Side-chain edits in a minibinder against ribosomal protein uL29

The site on large ribosomal subunit protein uL29 from Pseudomonadota poses a mixed chemical problem. Its helices present aromatic and aliphatic groups among arginines and lysines, so a binder must cover nonpolar surface while accommodating positive charge.

Target sequence: MKASDLREKAVAELEQELVALRKEQFNLRMQMGSGQGVRPHLFNEARKNIARVKTVIAEKQQASKAS

Starting 94-residue minibinder: MNEKEKKFYEEYRKVKKEAEELLEKMKESIKKGDYEEPKRYASEIINKLSPFMSPELYALLQDVLTDNPYNLELLTEMFEKLFEFLERKARANQ

Modelled complex:
């Protein structure tokens, strides 16, 4: 998931991306809590993608506020 | 089941029941179009269930609650799945 692609999306679309990433993150935590193994890189990928989406949302909100 | 396990299960059942009641109130407030009231219910649910979840799961739910904007329908789904998980865990300890 590239930040440049995210910047082309509206805030509402980015919010839906965040929802999907949070669902993935939660499902991974549920899988781990039930005694199933979870590959550590899946947690890392979800965290990175959430951080990217949140950063772009903040950028767009800051630009809107300044205008 | 010994007395310690029996007390733990009774405490869990009471907390789960209270949390389920809060979830129904949260769902109703969302249908009314309220903005802040469902957030209060969600926070209360998270705090009541915190003794029964990992620190990482607690942190995740708090992050979702404080997302800007936060998604109440997502939290509702997460709570329902959490109730199912905790029920299975309680049954496995009987």
């Amino acid at each position: 998931m590239k930040a440049s692609d995210l910047r082309e999306k509206a805030v509402a679309e980015l919010e839906q991306e965040l929802v999907a990433l949070r669902k993935e993150q939660f499902n991974l935590r549920m899988q781990m809590g039930s005694g199933q193994g979870v590959r550590p890189h899946l947690f890392n990928e979800a965290r990175k993608n959430i951080a990217r989406v949140k950063t772009v949302i903040a950028e767009k909100q800051q630009a809107s506020k300044a205008s | 089941m010994n007395e310690k396990e029996k007390k733990f299960y009774e405490e869990y059942r009471k907390v789960k029941k209270e949390a389920e009641e809060l979830l129904e109130k949260m769902k109703e407030s969302i249908k009314k179009g309220d903005y802040e009231e469902p957030k209060r219910y969600a926070s209360e649910i998270i705090n009541k269930l915190s003794p029964f979840m990992s620190p990482e799961l607690y942190a995740l739910l708090q992050d979702v609650l404080t997302d800007n904007p936060y998604n109440l329908e997502l939290l509702t789904e997460m709570f329902e799945k959490l109730f199912e998980f905790l029920e299975r865990k309680a049954r496995a300890n009987q």

All structures and binding effects described here are computed predictions, and none is a measurement. The starting binder uses helices 3 and 4 and their connecting loop. Its L57, L60, L61, M78 and K81 surround target F26, while its D67 and E77 pair with basic target residues. Each round edits the running best and is compared with it.

Round 1. The predicted effect of L60->S + D63->E is reduced target engagement. Binder L60 in helix 3 lies against target Q25 and F26, while D63 only grazes target R22. Serine offers little nonpolar surface, which may matter, but the variant cannot be placed reliably and the edits are not separated.

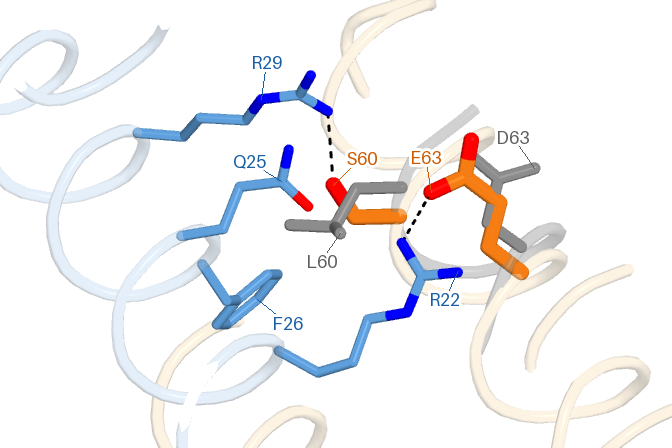
L60->S + D63->E near target R22, Q25, F26 and R29, with old side chains gray, new ones orange and target residues blue. Dashes in these pictures mark polar contacts in a single prediction; the description keeps to bonds found in a majority of the models.

Round 2. One would expect E56->G + V64->I + Y70->V + M78->L to bind more tightly. Binder I64 keeps valine's contact with target R22, and L78 in helix 4 stays against target F26 but leaves R22. G56 nearly relinquishes target R29, position 70 remains without lasting contact, and binder L74 loses target V19. Branched aliphatic side chains may fit better, although no edit can be credited alone. This becomes the running best.

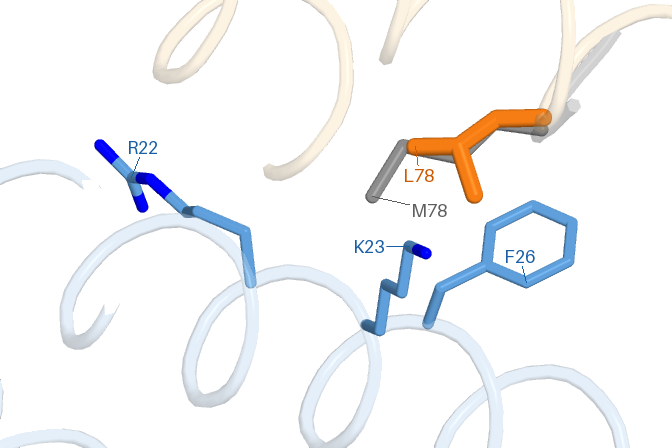
M78->L beside target R22, K23 and F26.

Round 3. For I64->Q + L74->H + L78->W, the modelled interface binds far worse. The original aliphatic residues cover target R22, K23 and F26, and the variant has no dependable placement. Added polarity at binder positions 64 and 74, or the bulky indole at 78, could disrupt that fit.

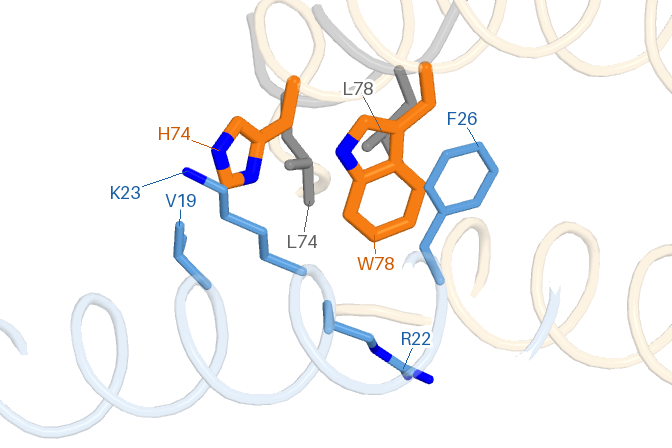
L74->H + L78->W near target V19, R22, K23 and F26.

Round 4. G56->T + P69->F + K81->E + K89->N amounts to a predicted loss for binding. Binder T56 regains target R29 and E81 retains F26, while positions 69 and 89 lose faint contacts with target E15 and G33. Binder L61 gains F26, and D63 forms a salt bridge with R22. These contacts do not explain the decline.

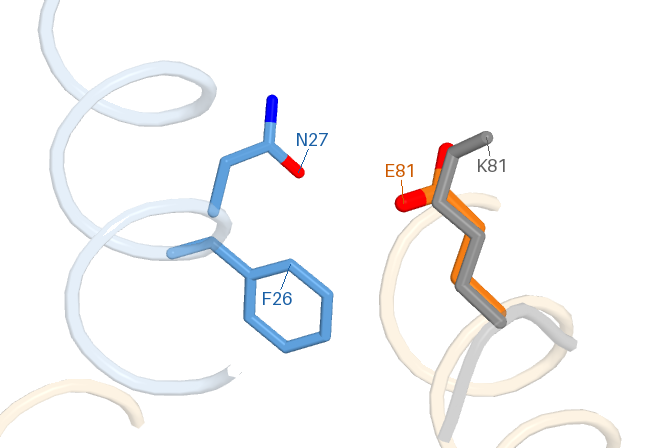
K81->E beside target F26 and N27.

Round 5. Were the binder to take on L60->V + K81->E, the predicted result would be essentially no change in binding. The smaller V60 still meets target Q25 and F26. E81 only brushes target F26, N27 and M30, while binder L61 gains F26. Both edits seem tolerated together, but the running best stands.

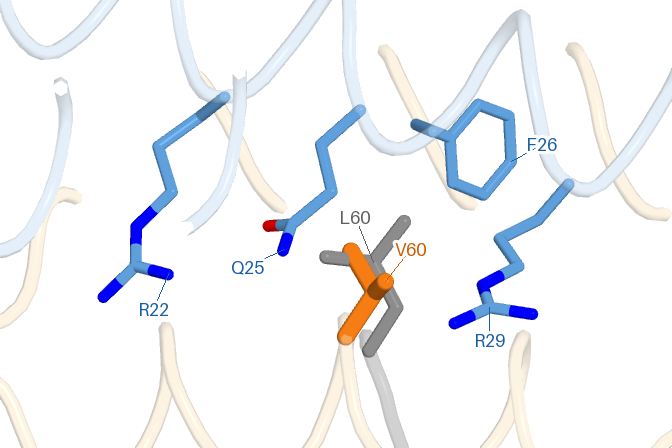
L60->V beside target R22, Q25, F26 and R29.

Round 6. With I64->K + E77->K, predicted engagement is greatly reduced, and the binding geometry is uncertain. Binder I64 normally rests against target R22, and E77 forms a salt bridge with target K23. Each new lysine would face a positive residue, making repulsion a plausible cause.

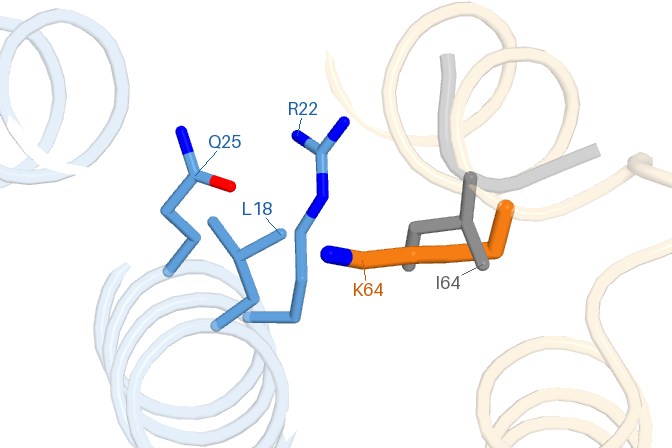
I64->K, overlaid on the earlier design's pose, near target L18, R22 and Q25.

Round 7. The M1->S + Y9->L + F85->Y variant is expected to bind more tightly. Binder positions 1 and 9 make no sustained target contact before or after. In helix 4, F85 lies against target M30, G33 and S34, whereas Y85 keeps M30 and hydrogen-bonds to the G33 backbone. The added hydroxyl may help, but so may the remote edits. All three are carried forward.

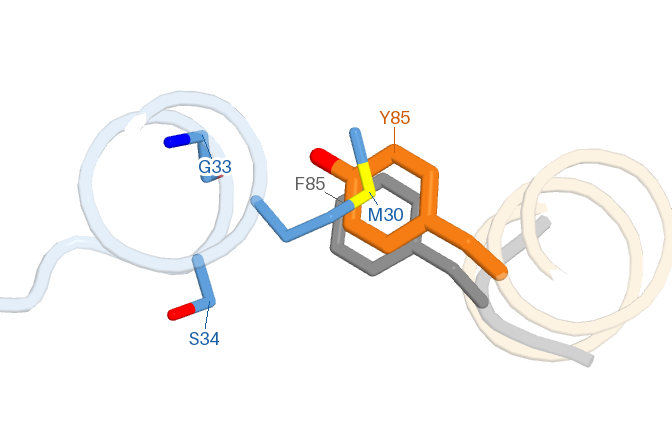
F85->Y beside target M30, G33 and S34.

Round 8. For D67->E + L78->F + L82->Q, the interface is predicted to bind far worse and cannot be modelled reliably. The binder's loop residue D67 bridges target R22 and K54, while L78 and, marginally, L82 meet F26. Glutamate preserves the charge but changes its reach, and a larger ring or a polar amide may fit poorly beside F26.

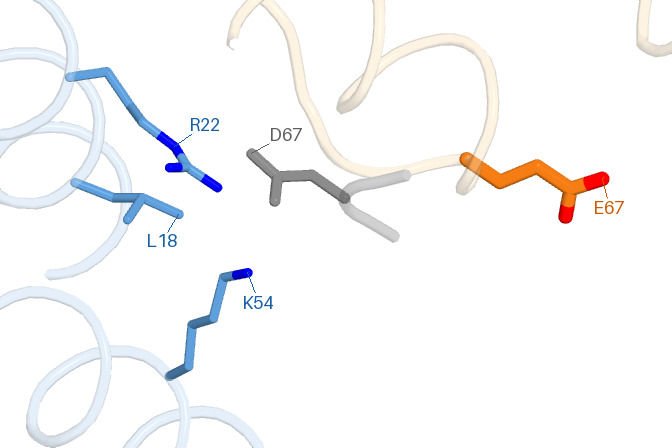
D67->E, overlaid on the earlier design's pose, near target L18, R22 and K54.

Round 9. L60->F + E77->K + L78->K is a large predicted loss for binding, leaving no trustworthy arrangement of the complex. Both binder leucines had contacted target F26. The edits enlarge one, charge the other and reverse the charge facing target K23, any of which could be costly.

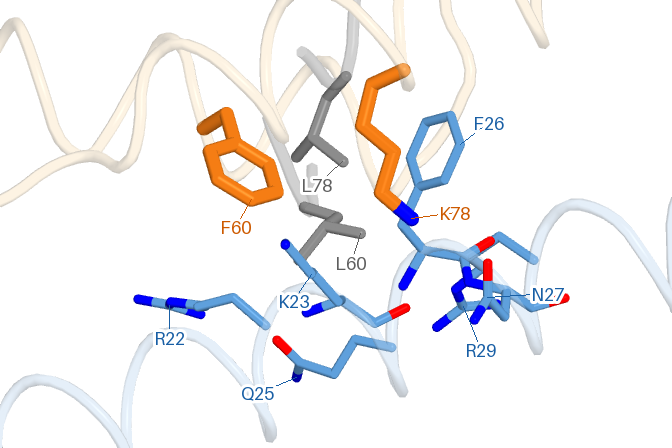
L60->F + L78->K, overlaid on the earlier design's pose, near target R22, K23, Q25, F26 and R29.

Round 10. Adopting L60->W + L82->V would, by prediction, weaken binding greatly. W60 keeps target Q25 and F26, adds a hydrogen bond to Q25 and reaches R29 and F43. V82 remains marginal to F26. Binder L74 regains V19, but L57 loses F26 and M30, and Y85 loses its G33 bond. The indole may gain its contacts by displacing its neighbours.

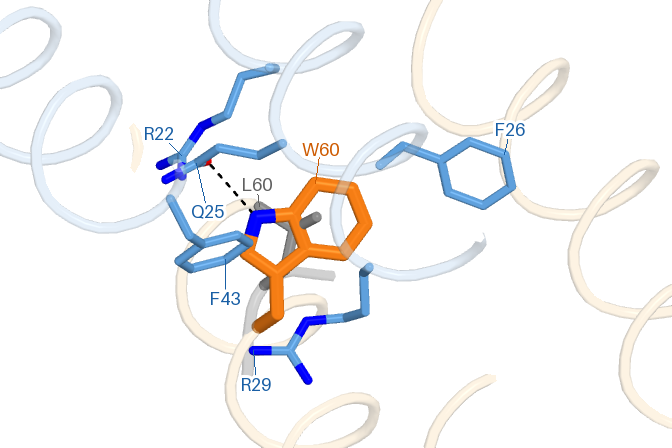
L60->W among target R22, Q25, F26, R29 and F43.

Round 11. The computed effect of D63->W + K81->M is sharply reduced engagement. W63, like the aspartate, only skims target R22, and M81 keeps F26. Binder L61 and L82 gain F26, and the Y85 hydrogen bond moves from the target's G33 backbone to that of M30. Removing an acid near R22 may contribute, but the contacts give no clear explanation.

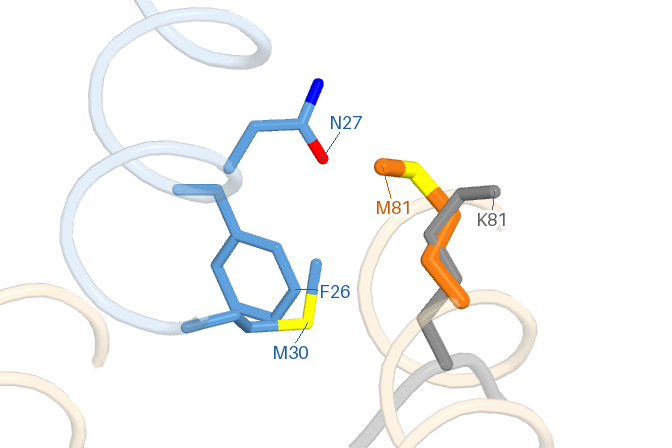
K81->M beside target F26, N27 and M30.

Round 12. One would expect L60->Y + E77->A + L78->K + K81->N to bind much more weakly. Binder positions 60, 78 and 81 had all contacted target F26, and alanine cannot replace the salt bridge to K23. With no credible pose, the cause is unresolved, although an aromatic residue at 60 again accompanies a large loss.

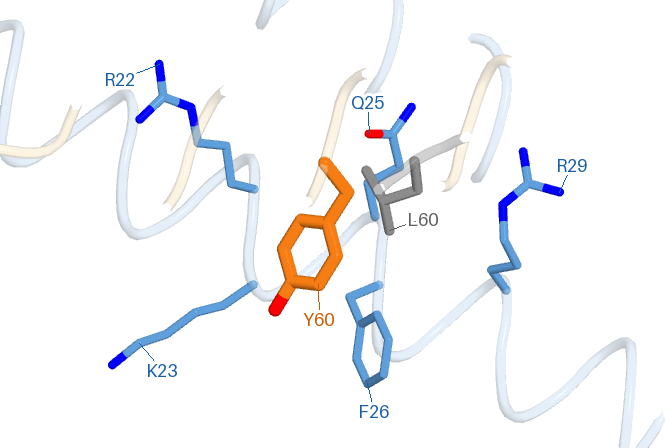
L60->Y near target R22, K23, Q25, F26 and R29.

Round 13. For D63->E + L74->I + E77->V, the modelled interface binds far worse. E63 gains salt bridges to target R22 and R47, I74 exchanges R22 for V19 while keeping K23, and binder L57 gains R29. V77, however, gives up the salt bridge to K23, and Y85 loses its G33 bond. New ion pairs elsewhere apparently do not compensate.

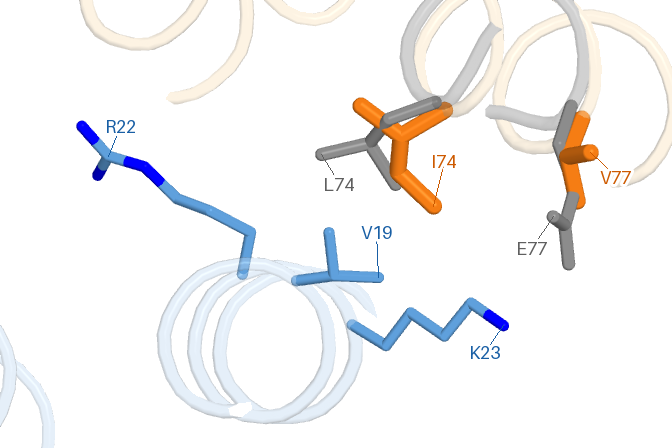
L74->I + E77->V beside target V19, R22 and K23.

Round 14. D63->E + I64->Q + L78->E is a severe predicted loss for binding, and the complex is poorly defined. Beyond lengthening the acid near target R22, the edits replace the binder's nonpolar contacts with R22 and F26 by an amide and a carboxylate. Burying such groups is probably costly.

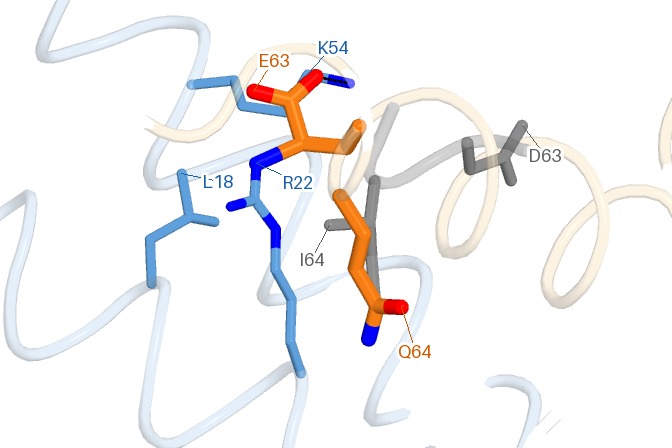
D63->E + I64->Q near target L18, R22 and K54.

Round 15. Were the binder to take on L57->Q + E77->Q + L78->M, a large loss of binding would be expected. Q57 in helix 3 keeps target M30 but trades F26 for R29. Q77 reduces the K23 salt bridge to a hydrogen bond. M78 contacts R22 and F26, as at the start, and binder Y85 settles against G33. The two glutamines are the likelier causes.

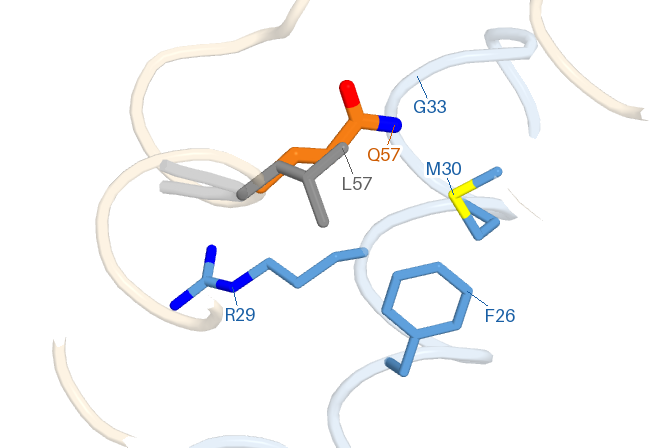
L57->Q beside target F26, R29, M30 and G33.

Round 16. With E84->D + Y85->F, predicted engagement is comparable to the running best, which is retained. Binder position 84 stays out of steady contact. F85 gives up the backbone hydrogen bond but lies against target M30, G33 and S34. Either ring appears to serve, casting doubt on the hydroxyl as the source of the gain in round 7.

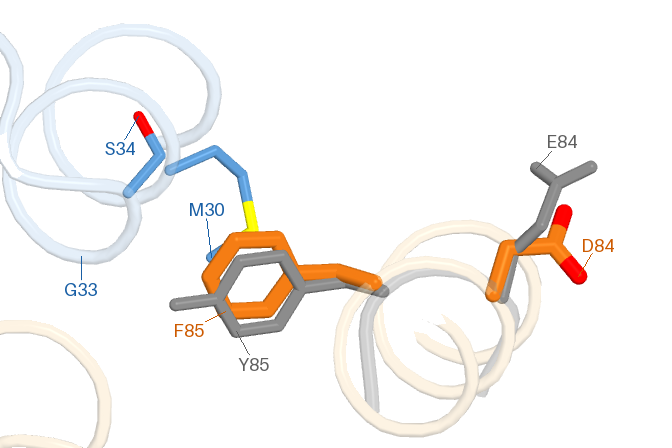
E84->D + Y85->F near target M30, G33 and S34.

Round 17. The L60->T + L74->M variant is expected to bind more tightly. T60 keeps target Q25, leaves F26 and hydrogen-bonds to R29. The flexible M74 adds V19 to its contacts with R22 and K23. Binder L61 gains F26, N71 gains V19, and the D63 backbone hydrogen-bonds to R22, while L57 loses M30 and K81 loses F26. Either edit may drive the gain, and both are kept.

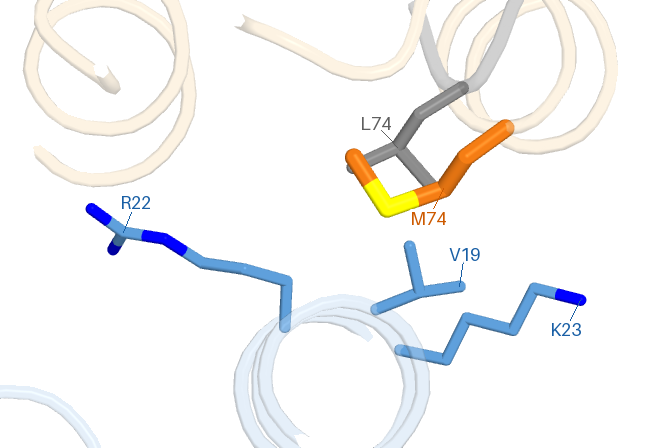
L74->M beside target V19, R22 and K23.

The round 17 design is the best overall, with a confidently modelled interface and much better predicted binding than the start. It carries M1->S + Y9->L + E56->G + L60->T + V64->I + Y70->V + L74->M + M78->L + F85->Y.

Final sequence: SNEKEKKFLEEYRKVKKEAEELLEKMKESIKKGDYEEPKRYASEIINKLSPFMSPGLYATLQDILTDNPVNLEMLTELFEKLFEYLERKARANQ

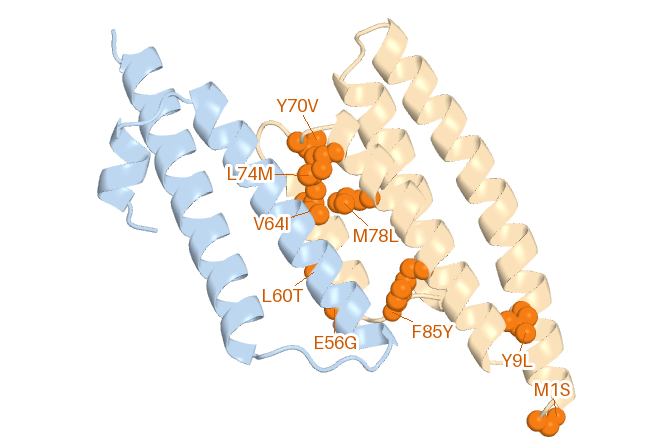
The final complex, with the target pale blue, the binder pale orange and side chains that differ from the start shown as orange spheres.

The predictions favor aliphatic binder residues at 57, 61 and 78 around target F26, isoleucine at 64 against R22, and methionine at 74 across V19, R22 and K23. Position 60 suits a modest side chain such as threonine, which reaches R29, and position 85 suits either phenylalanine or tyrosine over M30. In the final model, binder K89 supplies the hydrogen bond to the G33 backbone.

The favored binder also answers the target's positive charges with acids: D63 for R22, D67 for R22 and K54, and E77 for K23. Every variant lacking E77 is predicted to bind far worse, as is every one with an aromatic residue at 60, a polar residue at 64, or an aromatic or charged residue at 78. These changes are best avoided, although each was tested only alongside other edits.